# Swapping side chains on a minibinder for a sigma-70 region 4 protein

The target is an RNA polymerase sigma-70 region 4 domain-containing protein from a Vulcanimicrobiota bacterium, or possibly one domain of it.

Target sequence: MKRLLRNLYHPVALRRDHLASDIRFLRRQAPVTRPFDETDVRLVQRFILWCVTLLDAETHTLRGAIARKRQRAIIEQYDIAGRPRDGVASDLGISLRQFYRERQVALQRLADQIGDALTANRTIGSQAEPALFDRAG

Starting minibinder, 66 residues: SEEKLRAFAKDFLRRLKEKGSNLTPEEFEKIFRETAKEHGLPKNLGEGFKFLMKNMPEEFFAILAQ

The two are predicted to dock like this:
Amino acid sequence: MKRLLRNLYHPVALRRDHLASDIRFLRRQAPVTRPFDETDVRLVQRFILWCVTLLDAETHTLRGAIARKRQRAIIEQYDIAGRPRDGVASDLGISLRQFYRERQVALQRLADQIGDALTANRTIGSQAEPALFDRAG
Amino acid sequence: SEEKLRAFAKDFLRRLKEKGSNLTPEEFEKIFRETAKEHGLPKNLGEGFKFLMKNMPEEFFAILAQ
């Protein structure tokens, strides 16, 4: 996960990332051996950035909303934008210990979102062939 | 309710298609949150995402690949 985020805007490195390789198959292309192209780069970038925005999506409490905004900001500023850790923690008004704790939560939540999408697509997408009764027609 | 989630997902994908290849991350988030609000889902954004992934993944990822 951390490597993918760091390389998000580096297409050569992104094409070598194993998680990016898995994500590109969310397009459900028939040829298994198709090259990792510019369309795949756009898909991976947009999908990851969308998952990052969802870190700030679900909450039922004000305290939870504040924590989720911090978690999203950490990923966007530190992992993606590469800002120095101390600057990010200072801007958010948190200790270094809290920075690492919140980052680990954010990375796990992001991994879970991506994993859920890959699992759902694999279960439903592995049946991307026409429905069995459609063979007869 | 599934009908509400389906109406949201269809409307969301329609709005994304209208943006085409000019879709930025900021516009994506804005459209997602605005569409969810109009469909009564601001507390259920994650459910909207899960519904979209489960029921309309091909259309969604085709839009992302534009």

All structures and outcomes here are computed predictions, and no binding has been measured.

The site is a mostly helical patch where the target's hydrophobic L26, L43, F47, L49, W50 and L54 lie among its charged R27, R28, R42, R46, E58 and R72. The binder's second and third helices meet the region around target W50, while its fourth helix and tail reach target L43, F47 and the nearby arginines.

Each mutant makes two swaps in the template, meaning the best binder so far. Because the swaps come in pairs, any explanation that singles one out is an inference.

## 1. E29D and L52Y

Should the binder carry E29D and L52Y, its predicted affinity falls sharply. In the template, binder E29 rests against target T53 and forms a salt bridge with target R72, while binder L52 touches target W50. The mutant has no reliable placement. Aspartate may be too short for the bridge, or tyrosine too bulky beside the tryptophan.

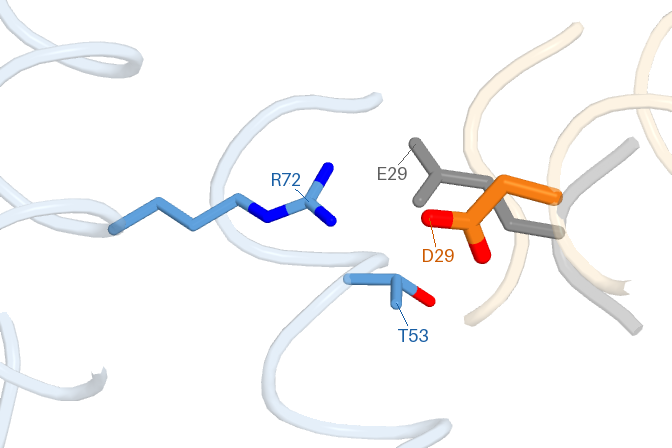
E29D laid onto the template's pose, with the old side chain gray, the new one orange, and target T53 and R72 blue. The close-ups each come from a single predicted structure, whose polar contacts are dashed; the discussion ignores those that don't recur across predictions.

## 2. F60Y and I63F

According to the prediction, the F60Y/I63F mutant binds far worse than the template. On the binder's fourth helix, F60 lies against target W50 and I63 only grazes target R46. The mutant's pose is uncertain, but burying a new hydroxyl or fitting in an extra ring could disturb this helix.

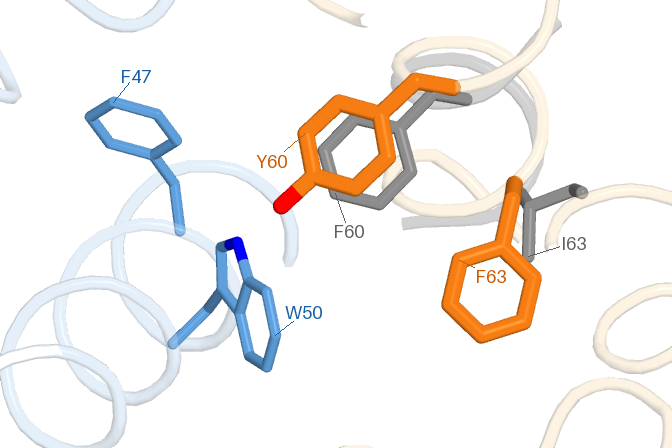
F60Y and I63F with target F47 and W50.

## 3. E29I and E58S

Relative to the template, E29I and E58S make a poorer predicted binder. Binder I29 contacts target T53 and L54 but cannot pair with target R72. Binder S58 hardly reaches target R28, the glutamate's former salt-bridge partner. Some packing appears elsewhere, though binder L64 leaves target L43. The lost charge pairing plausibly outweighs the gains.

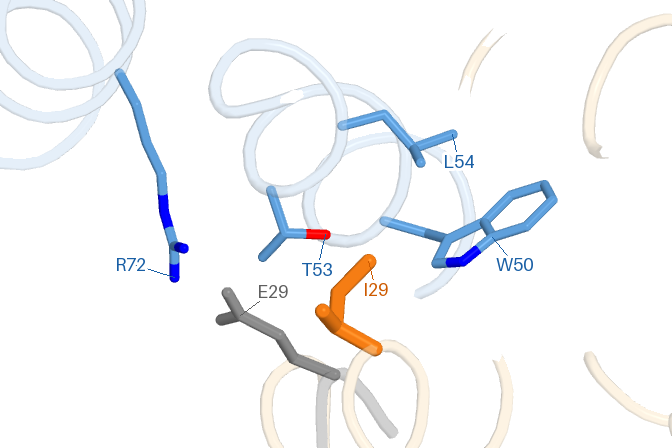
E29I with target W50, T53, L54 and R72.

## 4. K43E and F49H

Carrying K43E and F49H, the modelled complex appears more stable than the template's. Histidine at binder position 49, on the third helix, keeps phenylalanine's packing against target W50 and L54 and adds a hydrogen bond to that tryptophan, which binder F12 now also touches. Binder loop position 43 only skims the target before and after. A ring that both packs and hydrogen-bonds is an attractive explanation, though the charge reversal may contribute. This mutant becomes the template.

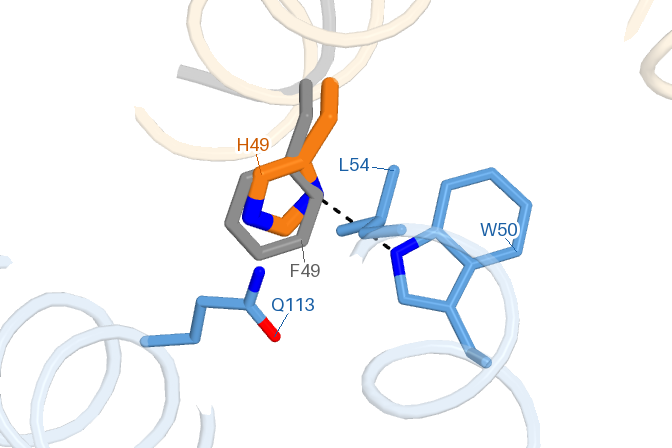
F49H with target W50, L54 and Q113.

## 5. F28D and F32T

Should the binder take on F28D and F32T, its computed affinity drops steeply. Both phenylalanines project from the second helix onto target W50, and binder F32 also meets target L54. No dependable pose emerges for the mutant. Small polar residues probably cover the indole poorly and may weaken the binder's own core.

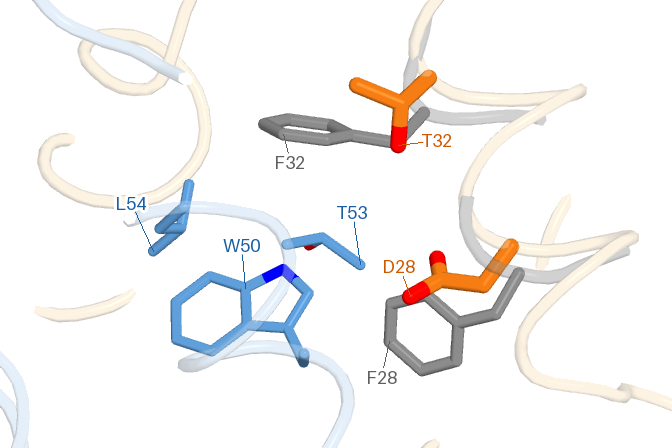
F32T and F28D with target W50, T53 and L54.

## 6. E29V and A65N

The prediction has the E29V/A65N mutant binding far worse than the template. Valine cannot reproduce binder E29's salt bridge to target R72. Binder A65 normally tucks against target R27, with its backbone hydrogen-bonded to target R42, and asparagine may fit that spot badly. With the mutant's position unresolved, these remain guesses.

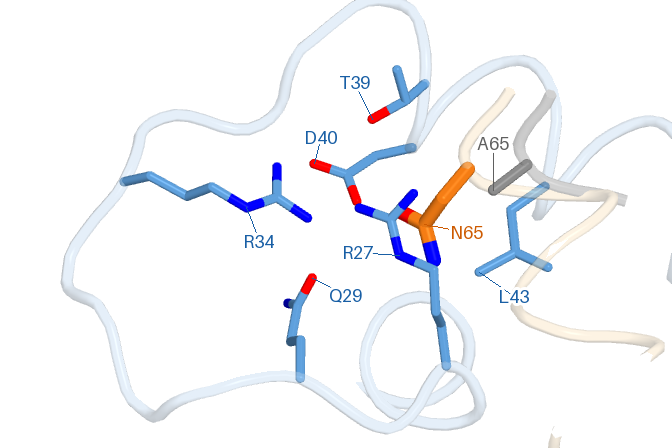
A65N laid onto the template's pose, with target R27, T39 and L43 among the residues drawn.

## 7. R33D and Q66E

Compared with the template, R33D and Q66E make a much poorer binder in the prediction. Binder R33 pairs with target D56 while sitting near the like charge of target R72, and binder Q66 hydrogen-bonds through its backbone to target R42 and R46. The mutant cannot be placed with confidence. Aspartate might be repelled by target D56, so nearby arginines are no guarantee that added acids help.

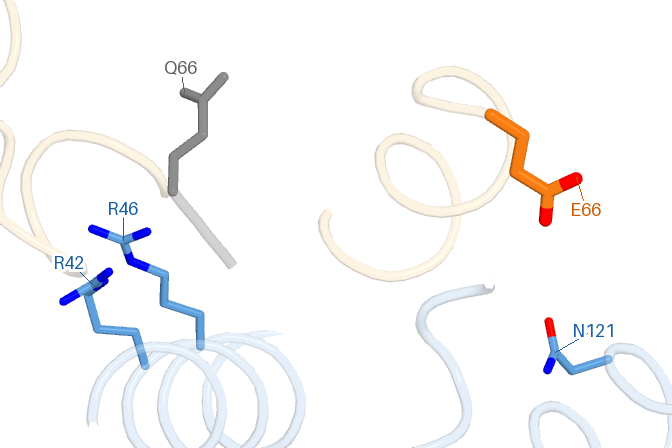
Q66E laid onto the template's pose, with target R42, R46 and N121.

## 8. F28M and I63V

With F28M and I63V, the predicted complex appears more stable than the template's. Binder M28 takes over phenylalanine's contact with target W50, and V63 stays at the fringe of target R46. Binder F32 loses its packing with target L54, as does binder H49 with target W50, so the contacts don't explain the gain. Both swaps carry forward.

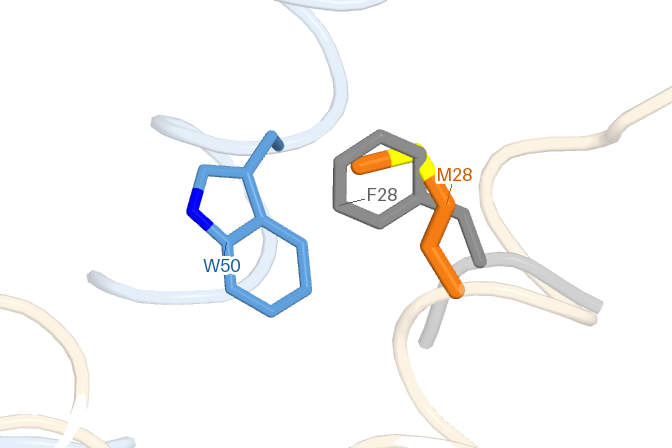
F28M with target W50.

## 9. M28L and A65Y

Should the binder carry M28L and A65Y, its affinity is expected to fall a long way. Leucine still meets target W50. Binder Y65 leans on target L43, giving up alanine's contact with target R27 and its backbone bond to target R42. Binder Q66 also lets go of target R42, and binder F12 leaves target W50. The large ring may be displacing the tail, although leucine's branched shape could matter too.

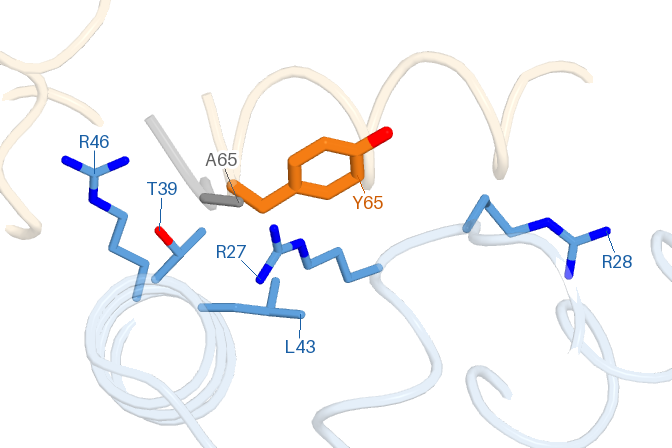
A65Y with target R27, R28, T39, L43 and R46.

## 10. F32W and K50H

According to the prediction, the F32W/K50H mutant binds about as well as the template. Binder W32 sits against target W50 as phenylalanine does, while H50 drops lysine's faint contact with target E58. Binder N44 picks up a hydrogen bond to that glutamate, and binder L45 reaches target W50. There seems to be room for a larger aromatic at position 32, but with no net gain the template stays.

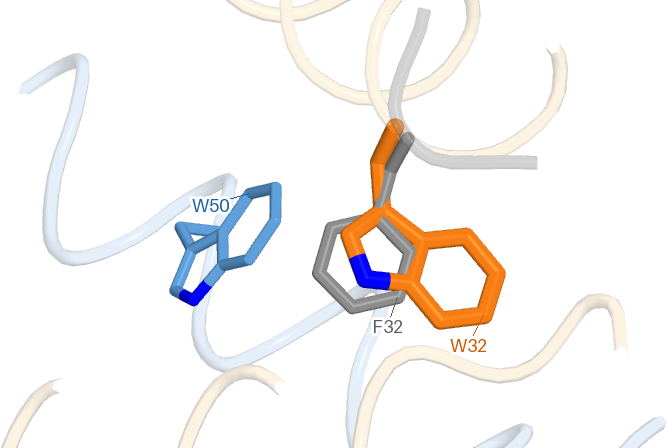
F32W with target W50.

## 11. F61D and A65E

Relative to the template, F61D and A65E make a far poorer predicted binder. Binder F61 nestles among target L26, R27, L43 and F47. Aspartate retains target L43 and forms a salt bridge with target R27, while binder E65 forms one with target R28, and the whole pose shifts. The new charge pairs apparently cannot replace an aromatic ring in a hydrophobic patch.

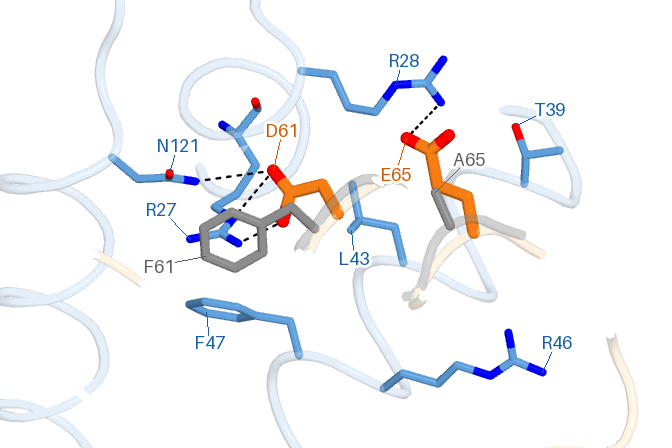
A65E and F61D with target residues including R27, R28, L43 and F47.

## 12. F61V and Q66W

Carrying F61V and Q66W, the modelled complex appears much less stable than the template's. Binder V61 holds on to target L26, R27 and L43 but misses F47. Binder W66 keeps the backbone bond to target R42 and loses the one to R46. Position 61 may need reach as well as hydrophobicity, or the bulky terminal residue may unsettle the tail.

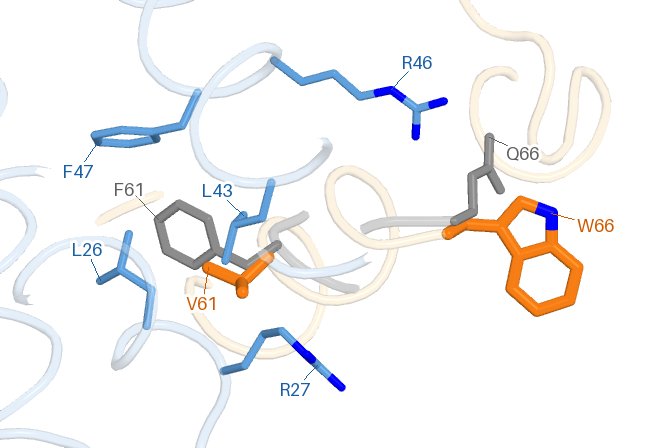
F61V and Q66W with target L26, R27, L43, R46 and F47.

## 13. H49F and A65N

Give the binder H49F and A65N, and its predicted affinity falls heavily. The restored phenylalanine contacts target W50 and L54 without histidine's hydrogen bond. Binder N65 still touches target R27, but the backbone bonds from binder positions 65 and 66 to target R42 disappear, along with binder L23's to target R46. Either swap could be costly, though every mutant so far that enlarges A65 fares badly.

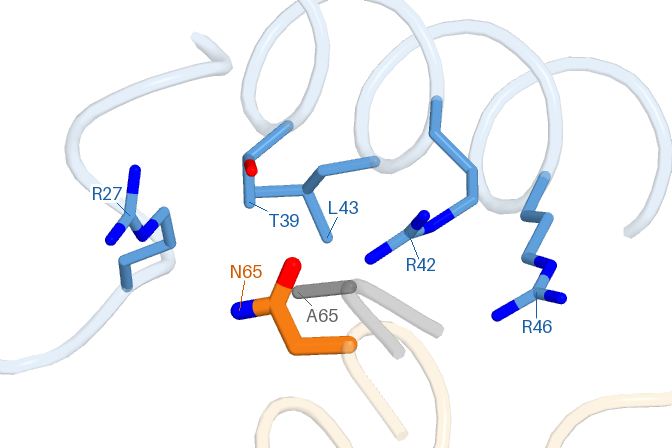
A65N with target R27, T39, R42, L43 and R46.

## 14. S21P and V63R

The S21P/V63R mutant is predicted to bind far worse than the template. Binder S21 sits in a loop whose backbone hydrogen-bonds to target R46, an arginine that binder V63 also brushes. There is no trustworthy mutant pose to inspect. Proline could bend the loop out of position, and the new arginine could repel the target's.

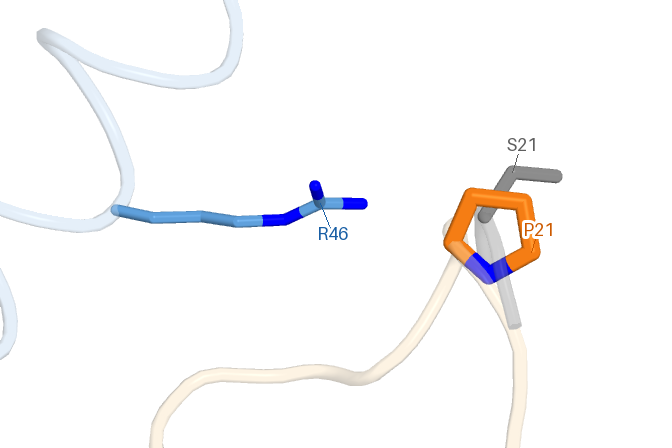
S21P laid onto the template's pose, with target R46.

## 15. F51W and E58D

Relative to the template, F51W and E58D make a better predicted binder. Neither ring at binder position 51 makes lasting contact with the target, and binder D58 preserves the salt bridge to target R28. The contacts offer no clear reason, although a shorter acid might lose less freedom on pairing. Both swaps join the template.

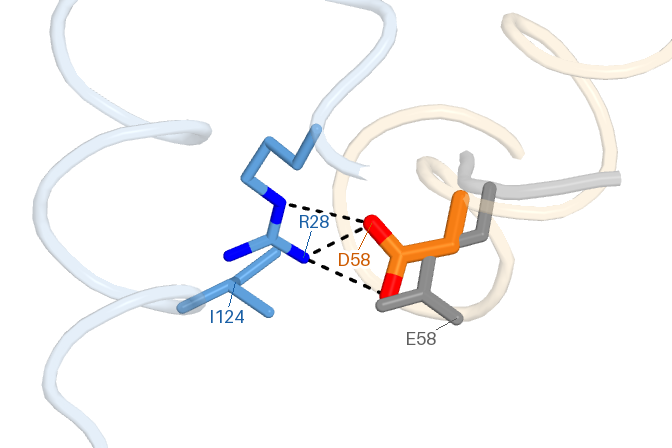
E58D with target R28 and I124.

## 16. N22H and E29L

With N22H and E29L, the computed complex appears less stable than the template's. Binder position 22 has no consistent target contact either way. Binder L29 keeps target T53 and adds W50, but forfeits the salt bridge to target R72. Despite extra contacts from the fourth helix, trading this charge for packing again looks unfavorable.

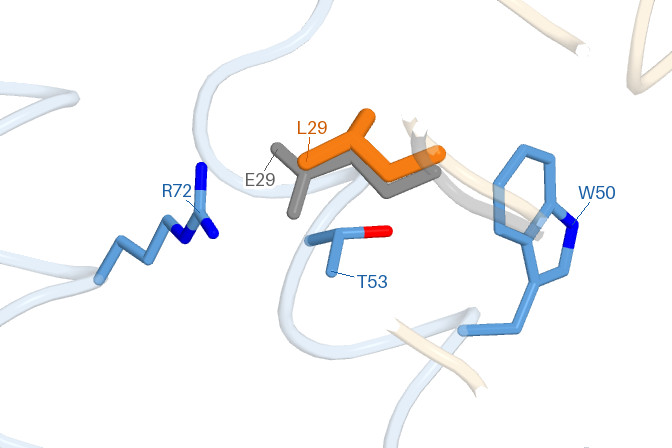
E29L with target W50, T53 and R72.

## 17. F32M and L45A

Should the binder carry F32M and L45A, its predicted affinity falls. Methionine maintains the contact with target W50, but alanine loses leucine's hold on target A57. Binder P42 and N44 gain packing around target A57 and E58, apparently too little to offset the loss of the ring, the leucine or both.

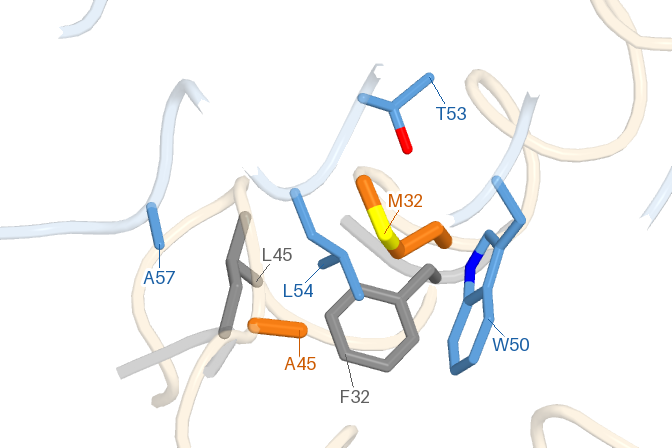
F32M and L45A with target W50, T53, L54 and A57.

## 18. S21V and N22K

According to the prediction, the S21V/N22K mutant binds better than the template. Binder V21 retains the backbone bond to target R46 and adds packing against target R42, while binder K22 comes just within reach of R46. Valine may suit the hydrocarbon stretch of an arginine side chain. Binder L45, D58 and F61 also gain packing with target W50, R28 and R27 respectively, and binder R33 no longer crowds the like charge of target R72. Both swaps are kept.

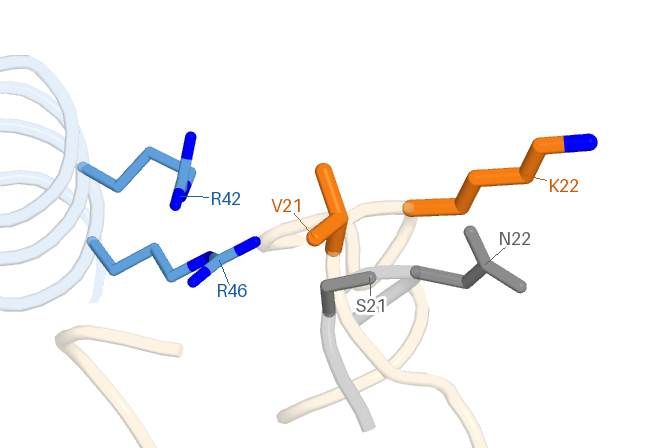
S21V and N22K with target R42 and R46.

## What this target wants from a binder

The best design overall is mutant 18, which carries S21V, N22K, F28M, K43E, F49H, F51W, E58D and I63V. It is predicted to bind far better than the start, with a confidently modelled interface.

Final sequence: SEEKLRAFAKDFLRRLKEKGVKLTPEEMEKIFRETAKEHGLPENLGEGHKWLMKNMPDEFFAVLAQ

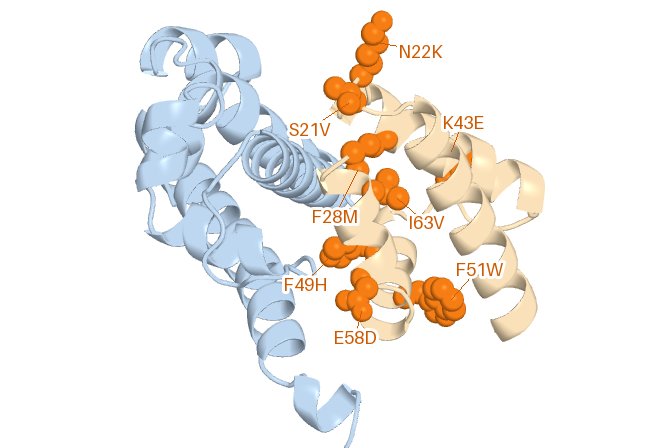
The final complex, with the target pale blue, the binder pale orange and the side chains that differ from the start as orange spheres.

The predictions favor a hydrophobic enclosure for target W50, built from binder M28, F32, L45 and F60, with binder H49 supplying a hydrogen bond. Position 32 seems best served by an aromatic ring. The patch around target L43 and F47 likewise favors large hydrophobic side chains, here binder F61 and L64.

Around that core, they favor acids in specific places: glutamate at binder position 29 for target R72, and aspartate or glutamate at binder position 58 for target R28. Target R42 and R46 are held largely by the binder's backbone, at V21, L23 and Q66, and the better designs keep a small alanine at binder position 65 and a modest aliphatic residue at 63.

With the caveat that no swap is tested alone, the predictions argue against replacing binder E29, enlarging A65, shrinking F61 or L45, putting small polar residues at 28 and 32, or placing proline at 21. New salt bridges appear to be a poor trade when they cost hydrophobic packing.